# Minibinder design against a DUF222 domain-containing protein

The target was a DUF222 domain-containing protein from an unclassified Mycobacterium.

Target sequence: MNVSQVSQVTQKLQVARNLVAQGWIAGGHVSLGTDGLRRYCARGALNKAFFGRATSQAEMTPDDELRLAQRLLAEAMHGSVLDGSDATAIRHAISTWNDSRAGRNPKAHVLAAFDMAIAECQRLEAHAE

Starting binder sequence: SKQEEFEKKFAKKFKKLRKQLVKKAKKLGISPEVGKAILDRFAKKQAELLEEFDELFAKLRKANQ

This is the structural model for those sequences.
Amino acid sequence: MNVSQVSQVTQKLQVARNLVAQGWIAGGHVSLGTDGLRRYCARGALNKAFFGRATSQAEMTPDDELRLAQRLLAEAMHGSVLDGSDATAIRHAISTWNDSRAGRNPKAHVLAAFDMAIAECQRLEAHAE
Amino acid sequence: SKQEEFEKKFAKKFKKLRKQLVKKAKKLGISPEVGKAILDRFAKKQAELLEEFDELFAKLRKANQ
């Protein structure tokens, strides 16, 4: 991937992070809170950033930028390299990790994972020069 | 905004319907596993509908410019 493509992945991860920052959920791709505000899971936020719809079926179509974003996020969530995992396994890993967040501040855990993925993507941008 | 006002009304309706589903599931003795599956499906339908609202209101806002 060229530097322009990697820069786009960084930007999409940032948009998705901001959507989760506005509101987070376990389960579902997007939901409406009682305050009338939208809430997103990590996978839904990423779909919204890439395709304009959290429930987009376009997620299933091969796309190098989306695949990189998903891998970086899943690896940040699990704290390990996920070599050999296919795209379906990566998407499932994201959903399972997101939906199993427990404790006082599950949103903060998801935002930290996005921050780690963004930092790694920025490192890749620098090396793509 | 008009979309936010509309969606507040829908959020109240969704909450009421969800409560009715939970109540009916308890009355019928439906297992926690099946109850969760029903609620997950209900939540999925809401997500799809919310994104249809986004498309509709985006078209309405563009038409009014």

All structures and outcomes here were predicted computationally, and none was tested by experiment.

## Mutant 1

The binder edits were glutamate 51 to proline and glutamate 52 to asparagine, both in helix 2. Glu51 had touched target Val30 and hydrogen-bonded to the target loop from Arg53 to Thr55, while Glu52 had formed a salt bridge with Arg53. For this mutant, predicted association was disfavored relative to the starting design. No reliable pose emerged. Proline probably distorted the helix as well as removing the side chain that held the loop.

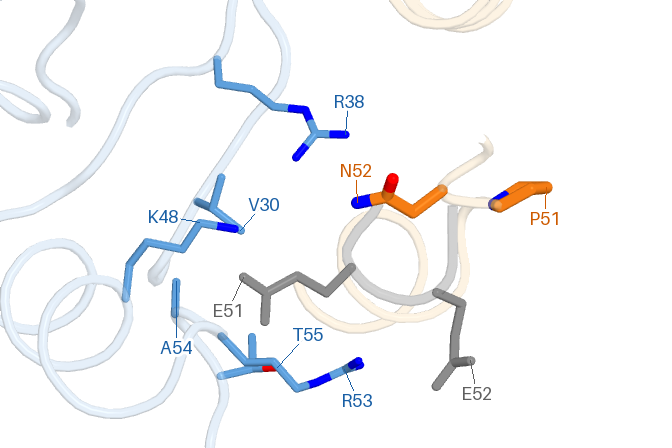
Glutamate 51 to proline and glutamate 52 to asparagine, overlaid on the earlier pose, with old side chains gray, new ones orange and target residues, including Arg53 and Thr55, blue. Throughout, dashed lines are the polar contacts of just the one model drawn; a bond that most other predictions lack is treated as absent in the text.

## Mutant 2

This mutant changed leucine 50 to proline and glutamate 51 to arginine. Leu50, next to the loop-binding Glu51, had rested against target Ser31 and Leu32. The predicted outcome was a loss of binding. The binder could not be placed with confidence, plausibly because proline disrupted helix 2 and arginine brought positive charge to an already basic surface.

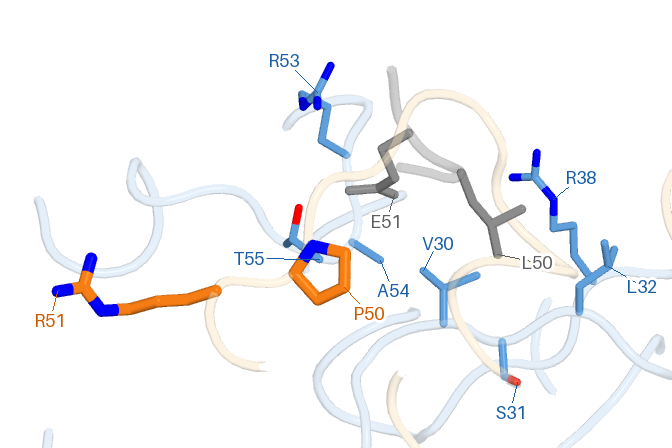
Leucine 50 to proline and glutamate 51 to arginine, overlaid on the earlier pose near target Leu32, Arg38 and Arg53.

## Mutant 3

The edits were phenylalanine 14 to tryptophan in helix 1 and alanine 43 to serine in helix 2. Neither old residue had touched the target consistently. The predicted call was greatly enhanced binding, and this became the running best.

The new side chains made no steady contact either. Elsewhere, binder Phe10 gained packing against target Leu32, binder Gln46 hydrogen-bonded to that leucine's backbone, and binder Ala11 reached target Thr34, while some packing on target Val30 was lost. One or both edits may have acted indirectly, adjusting how the helices sat.

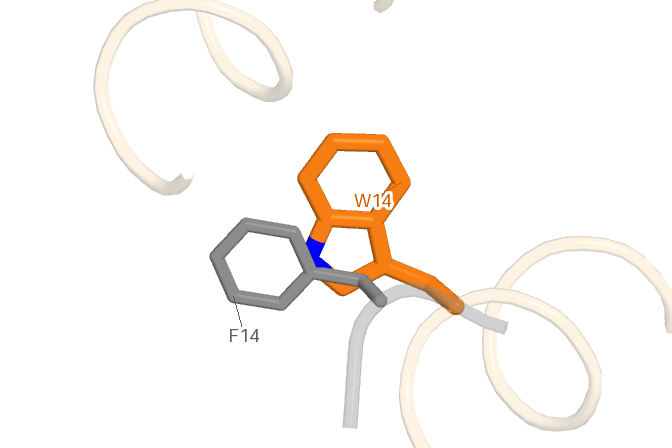
Phenylalanine 14 to tryptophan, with no target residue near enough to draw.

## Mutant 4

Helix 2 received leucine 50 to aspartate and phenylalanine 53 to glutamate. Leu50 had nestled among target Val30, Ser31, Leu32 and Arg38, whereas Phe53 had only grazed Arg38. Modelled association was disfavored relative to the running best. The pose shifted, Asp50 kept only the Arg38 contact, and binder Glu7 lost its salt bridge to that arginine. A short, charged side chain seemed a poor cover for this partly nonpolar patch.

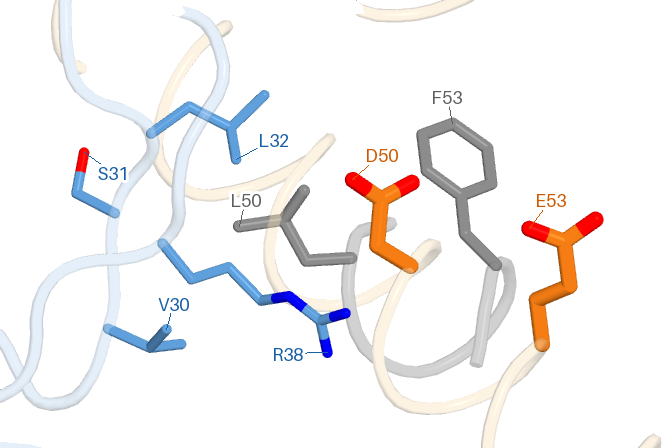
Leucine 50 to aspartate and phenylalanine 53 to glutamate, with target Val30, Ser31, Leu32 and Arg38.

## Mutant 5

This mutant combined glutamine 3 to aspartate with glutamate 51 to glutamine. Gln3 had brushed target Arg38, and Glu51 had paired with target Arg53 and hydrogen-bonded to the adjacent Ala54 and Thr55. The computed outcome was a loss of binding. Gln51 still hydrogen-bonded to both but lacked the salt bridge, and Asp3 made no steady contact. This suggested that charge mattered at position 51, although the edits were not separated.

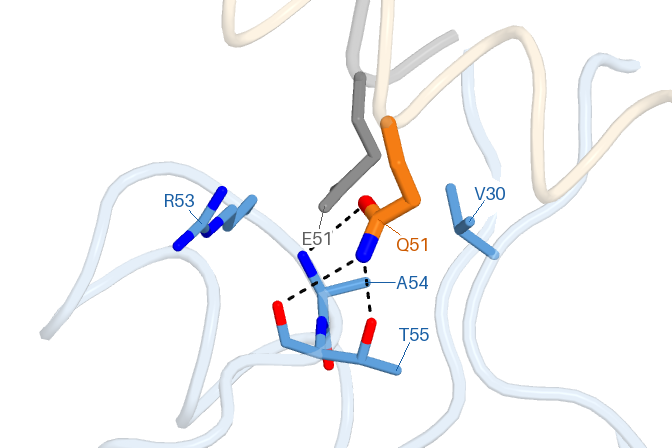
Glutamate 51 to glutamine, with target Val30, Arg53, Ala54 and Thr55.

## Mutant 6

The edits were lysine 24 to leucine in helix 1 and arginine 41 to aspartate in helix 2, at positions with no lasting target contact. The prediction was reduced binding. Neither new residue engaged the target, so the contacts did not explain the result.

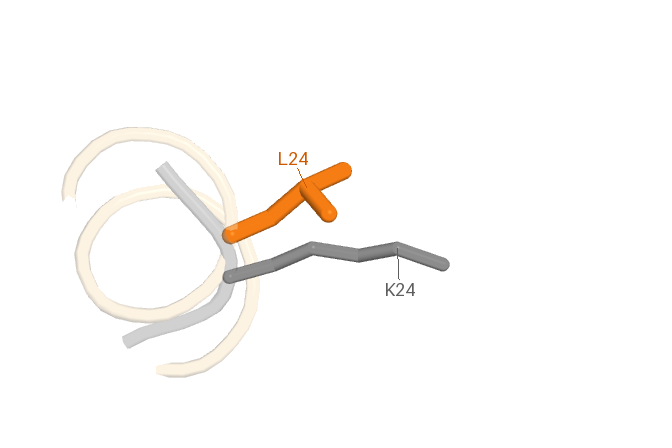
Lysine 24 to leucine, with no target residue near enough to draw.

## Mutant 7

Helix 2 received glutamine 46 to alanine and aspartate 54 to lysine. Gln46 had hydrogen-bonded to the backbone of target Leu32, and Asp54 had formed salt bridges with target Arg38 and Lys48. Predicted association was strongly disfavored relative to the running best. No dependable pose was found. Lysine probably repelled the aspartate's former partners, and alanine could not supply the glutamine's hydrogen bond.

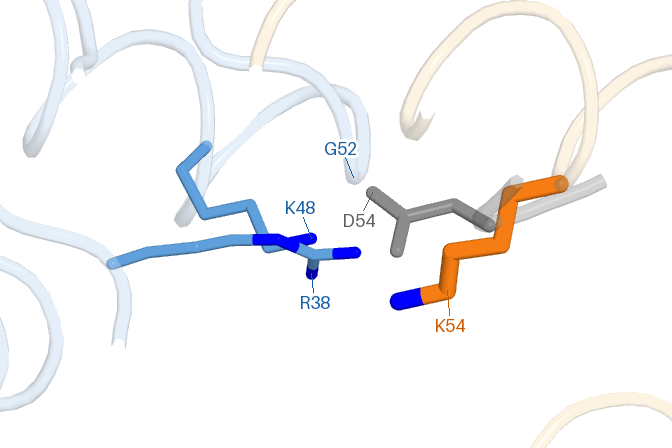
Aspartate 54 to lysine, with target Arg38, Lys48 and Gly52.

## Mutant 8

The edits were glutamate 7 to aspartate, glutamate 51 to serine and aspartate 54 to methionine. Glu7 had paired with target Arg38, Glu51 with target Arg53, and Asp54 with target Arg38 and Lys48. The modelled outcome was a large loss of binding. The binder's placement became uncertain, likely because two acids facing the basic patch were removed and another was shortened.

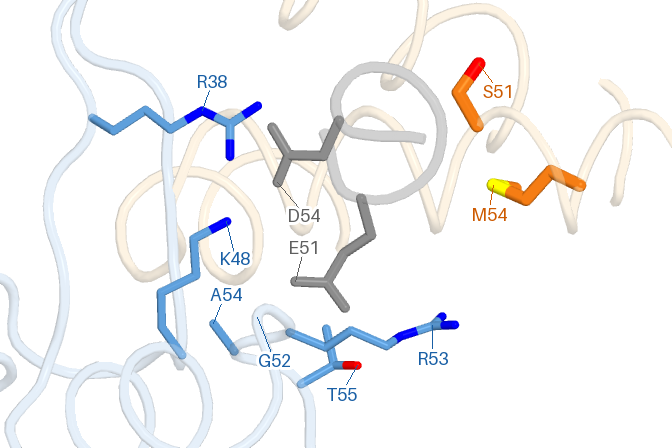
Glutamate 51 to serine and aspartate 54 to methionine, overlaid on the earlier pose near target Arg38, Lys48 and Arg53.

## Mutant 9

This mutant changed alanine 47 to glycine, glutamate 51 to arginine and phenylalanine 53 to asparagine. Glu51 had held the target's Arg53 loop, while the other two had only skimmed the target. The predicted call was sharply reduced binding. With no trustworthy pose to inspect, charge reversal at position 51 was a plausible cause, perhaps compounded by glycine loosening helix 2.

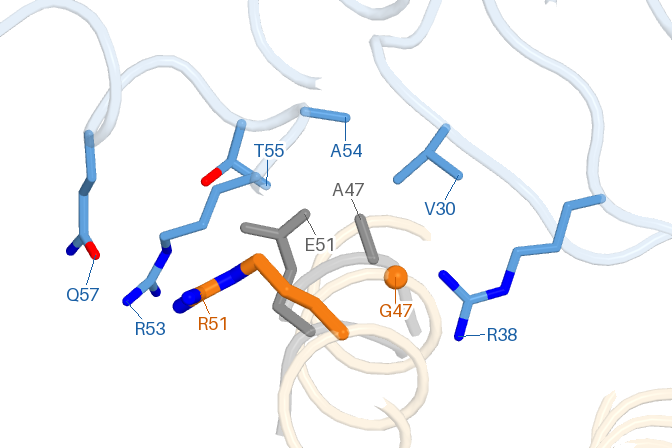
Alanine 47 to glycine and glutamate 51 to arginine, overlaid on the earlier pose near target Val30, Arg53 and Thr55.

## Mutant 10

The edits were glutamate 7 to lysine, lysine 15 to valine and phenylalanine 53 to histidine. Glu7 had contacted target Leu32 and Arg38, Lys15 had lain against target Thr34, and Phe53 had grazed Arg38. Computed association was heavily disfavored relative to the running best. The complex had no reliable arrangement. Repulsion between binder Lys7 and target Arg38 may have contributed.

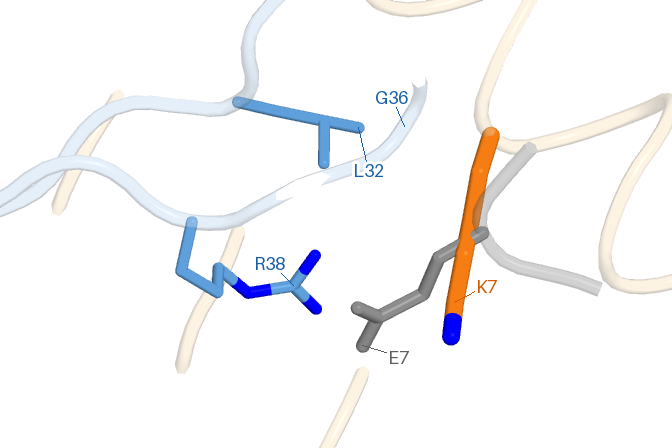
Glutamate 7 to lysine, with target Leu32, Gly36 and Arg38.

## Mutant 11

Helix 1 received alanine 11 to isoleucine and arginine 18 to tyrosine. Ala11 had touched target Leu32 and Thr34, and Arg18 had made no steady contact. The predicted outcome was a gain in binding, and both edits joined the running best.

The pose shifted, setting Ile11 against target Gly36 and Tyr18 against target Thr34. Binder Trp14 now packed against target Leu32 and hydrogen-bonded to its backbone, as did the backbone of binder Ser43, while binder Gln46 and Leu50 gave up hydrogen bonds. Glycine leaves room for a bulky neighbor, so isoleucine may have helped seat the helix along the target's strands.

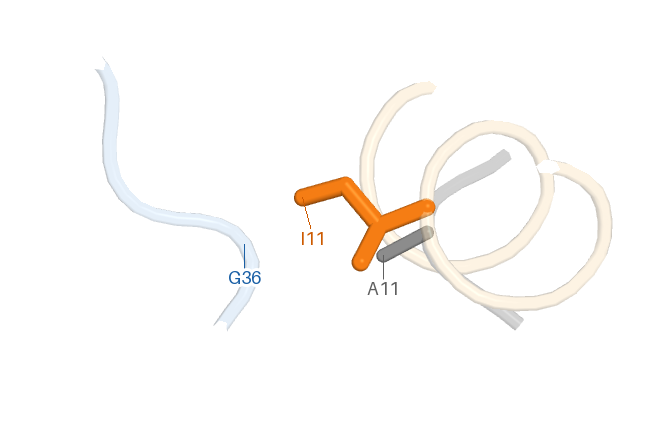
Alanine 11 to isoleucine beside target Gly36, with the old binder overlaid on the new pose.

## Mutant 12

The edits were alanine 47 to isoleucine, leucine 50 to serine and glutamate 55 to glutamine. Ala47 had lain along target Val30 to Leu32, Leu50 had touched target Leu32 and Arg38, and Glu55 had paired with target Arg53. The prediction was much weaker binding. Ile47 kept the same partners and Gln55 hydrogen-bonded to Arg53, but Ser50 hardly reached Arg38, which also lost its salt bridge to binder Glu7. Losing the leucine's bulk was a likely contributor.

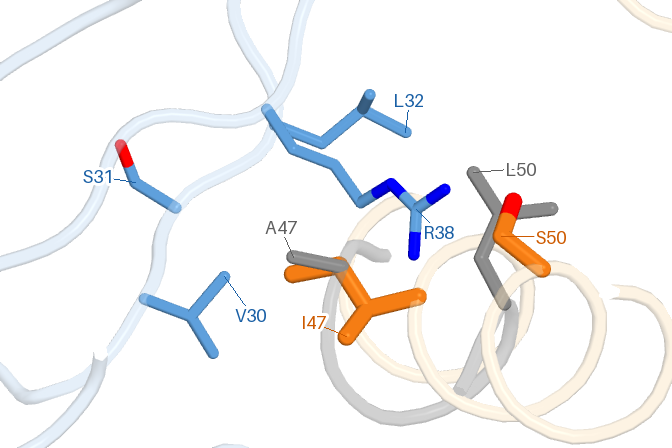
Alanine 47 to isoleucine and leucine 50 to serine, with target Val30, Ser31, Leu32 and Arg38.

## Mutant 13

This mutant changed tyrosine 18 to arginine and serine 43 to aspartate. Tyr18 had rested on target Thr34, and Ser43 had shared a backbone-to-backbone hydrogen bond with target Leu32. Modelled association was strongly disfavored relative to the running best. Both contacts vanished, the pose moved, and binder Trp14 lost its bond to target Leu32. Aspartate may have been too large or too charged for such a close backbone approach, though the missing tyrosine could also have mattered.

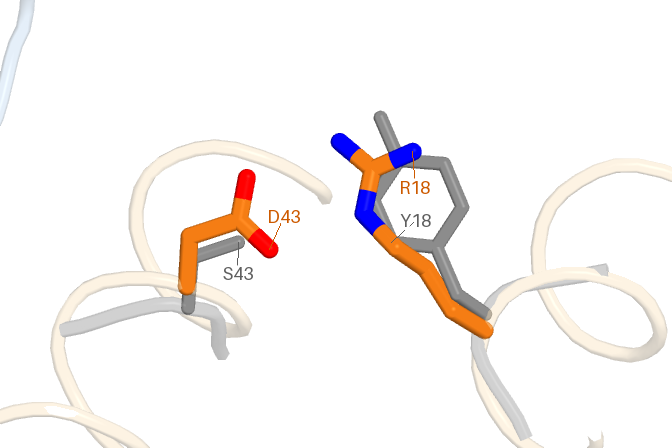
Tyrosine 18 to arginine and serine 43 to aspartate, with the old binder overlaid on the new pose and no target residue in range.

## Mutant 14

The edits were leucine 28 to lysine, leucine 49 to arginine and glutamate 55 to valine. Neither leucine had steadily touched the target, while Glu55 had both packed and formed a salt bridge with target Arg53. The computed outcome was a gain in binding, making this the running best.

Val55 kept the packing without the salt bridge, and Lys28 and Arg49 stayed off the interface. Charge at position 55 therefore appeared dispensable, but the contacts did not account for the gain.

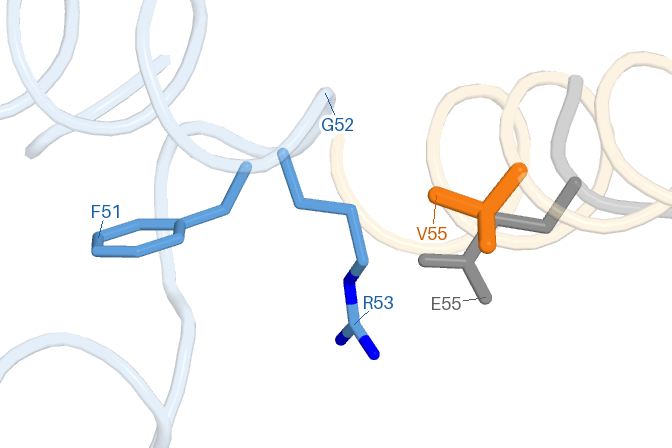
Glutamate 55 to valine, with target Phe51, Gly52 and Arg53.

## Mutant 15

Helix 1 received isoleucine 11 to alanine, lysine 15 to proline and tyrosine 18 to arginine. Ile11 had covered target Gly36, and the other two had touched target Thr34. The predicted call was reduced binding. Arg18 still reached Thr34, but Ala11 and Pro15 made only glancing contact, and binder Trp14 and Ser43 lost their hydrogen bonds to target Leu32. Smaller side chains and a proline within the helix probably loosened the fit.

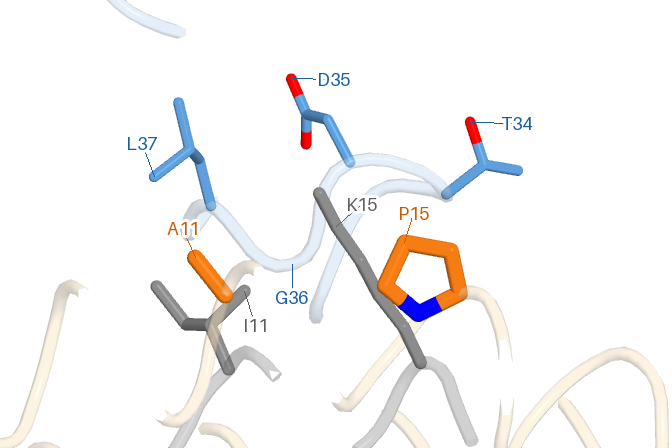
Isoleucine 11 to alanine and lysine 15 to proline near target Thr34 to Leu37, with the old binder overlaid on the new pose.

## Mutant 16

This mutant combined lysine 15 to leucine with lysine 44 to arginine. Lys15 had touched target Thr34, and Lys44 had hydrogen-bonded to the backbone of target Gly27. Predicted association was on par with the running best, and the edits were not kept. Leu15 preserved the Thr34 contact, and Arg44 lay against target Ser31. A new salt bridge from binder Glu48 to target Arg53 may have offset contacts lost around target Leu32.

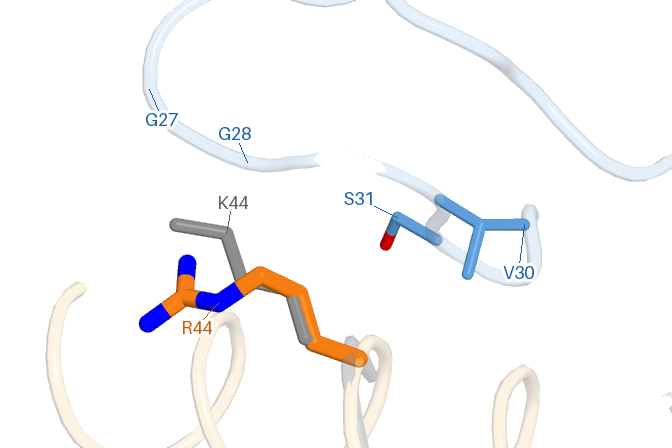
Lysine 44 to arginine, with target Gly27, Gly28, Val30 and Ser31.

## Mutant 17

The edits were leucine 50 to tyrosine and glutamate 52 to alanine. Leu50 had leaned on target Arg38, and Glu52 had paired with target Arg53. The modelled outcome was a large loss of binding. Tyr50 still touched Arg38, but binder Glu7 lost its salt bridge there, and Ala52 scarcely reached Arg53. The larger ring may have disturbed one charge pair while the alanine removed another.

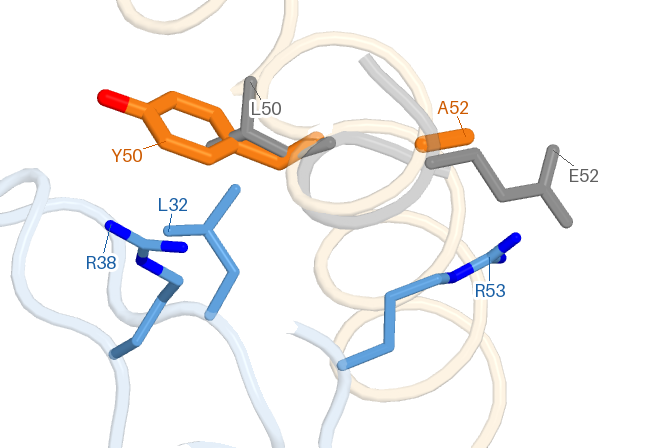
Leucine 50 to tyrosine and glutamate 52 to alanine, with target Leu32, Arg38 and Arg53.

## Mutant 18

This mutant changed lysine 15 to leucine, glutamate 52 to methionine and aspartate 54 to asparagine. Lys15 had touched target Thr34, Glu52 had paired with target Arg53, and Asp54 with target Arg38 and Lys48. The prediction was greatly reduced binding. Leu15 kept its contact, but the salt bridges from both acids disappeared. Since Leu15 had been tolerated in mutant 16, the missing charges were the likelier cause.

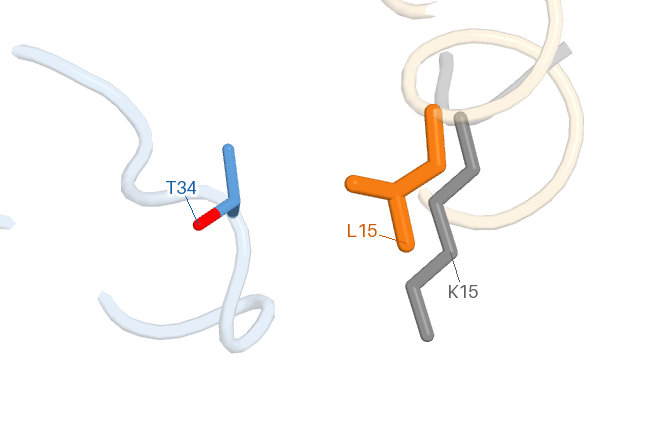
Lysine 15 to leucine, with target Thr34.

## Mutant 19

The edits were glutamate 7 to glycine and valine 55 to serine. Glu7 had formed a salt bridge with target Arg38, and Val55 had rested on target Arg53. Computed association was disfavored relative to the running best. Gly7 made no steady contact, Ser55 only brushed the loop, and target Leu32 lost contacts too. Lost charge, reduced packing and a more flexible helix 1 could each have played a part.

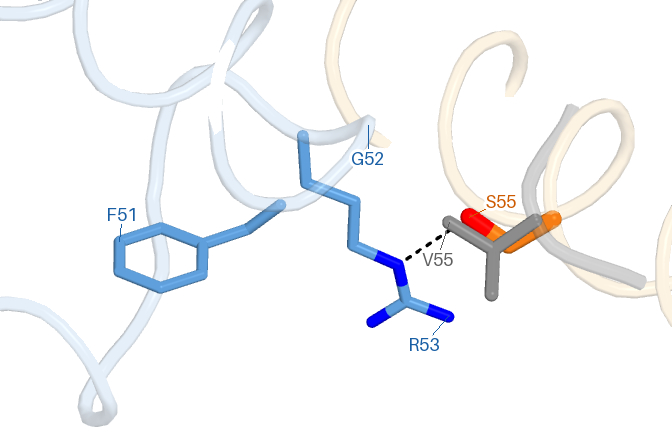
Valine 55 to serine, with target Phe51, Gly52 and Arg53.

## The best design and what the predictions favored

Mutant 14 was the best design overall, with a confidently modelled interface and far better predicted binding than the start. It carried Trp14 and Ser43 from mutant 3, Ile11 and Tyr18 from mutant 11, and its own Lys28, Arg49 and Val55.

Final binder sequence: SKQEEFEKKFIKKWKKLYKQLVKKAKKKGISPEVGKAILDRFSKKQAERLEEFDVLFAKLRKANQ

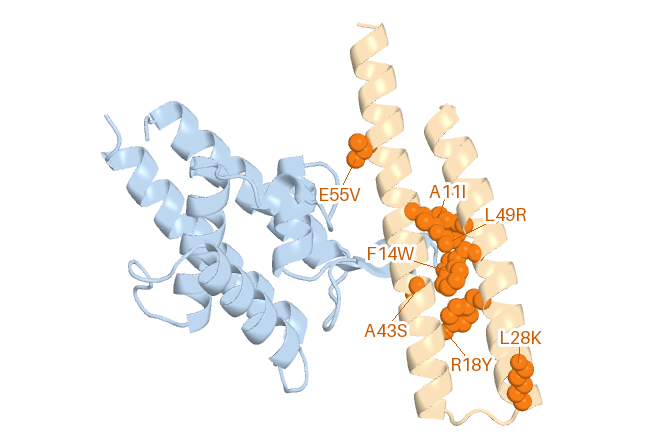
The final complex, with the target pale blue, the binder pale orange and side chains that differ from the start as orange spheres.

Every mutant combined edits, so preferences at single positions remained inferences. The predictions favored acidic side chains facing target Arg38, Lys48 and Arg53, supplied by binder Glu7, Glu51, Glu52 and Asp54. Every mutant that altered one of these fared worse, and far worse whenever Asp54 was replaced. At binder position 55, a valine packed against the arginine was sufficient.

They also favored a close fit along the target's strands from Val30 to Arg38. On the binder, bulky Phe10 and Trp14 covered target Leu32, with the tryptophan also hydrogen-bonding to the target backbone. Binder Ile11 covered target Gly36, and binder Tyr18 met target Thr34. Helix 2 contributed small residues at 43 and 47 and a medium-sized nonpolar leucine at 50, where mutants carrying proline, aspartate, serine or tyrosine all lost ground.

The predictions argued against neutralizing or reversing the four key acids, putting aspartate at binder position 43, and introducing proline or glycine into the contacting helices.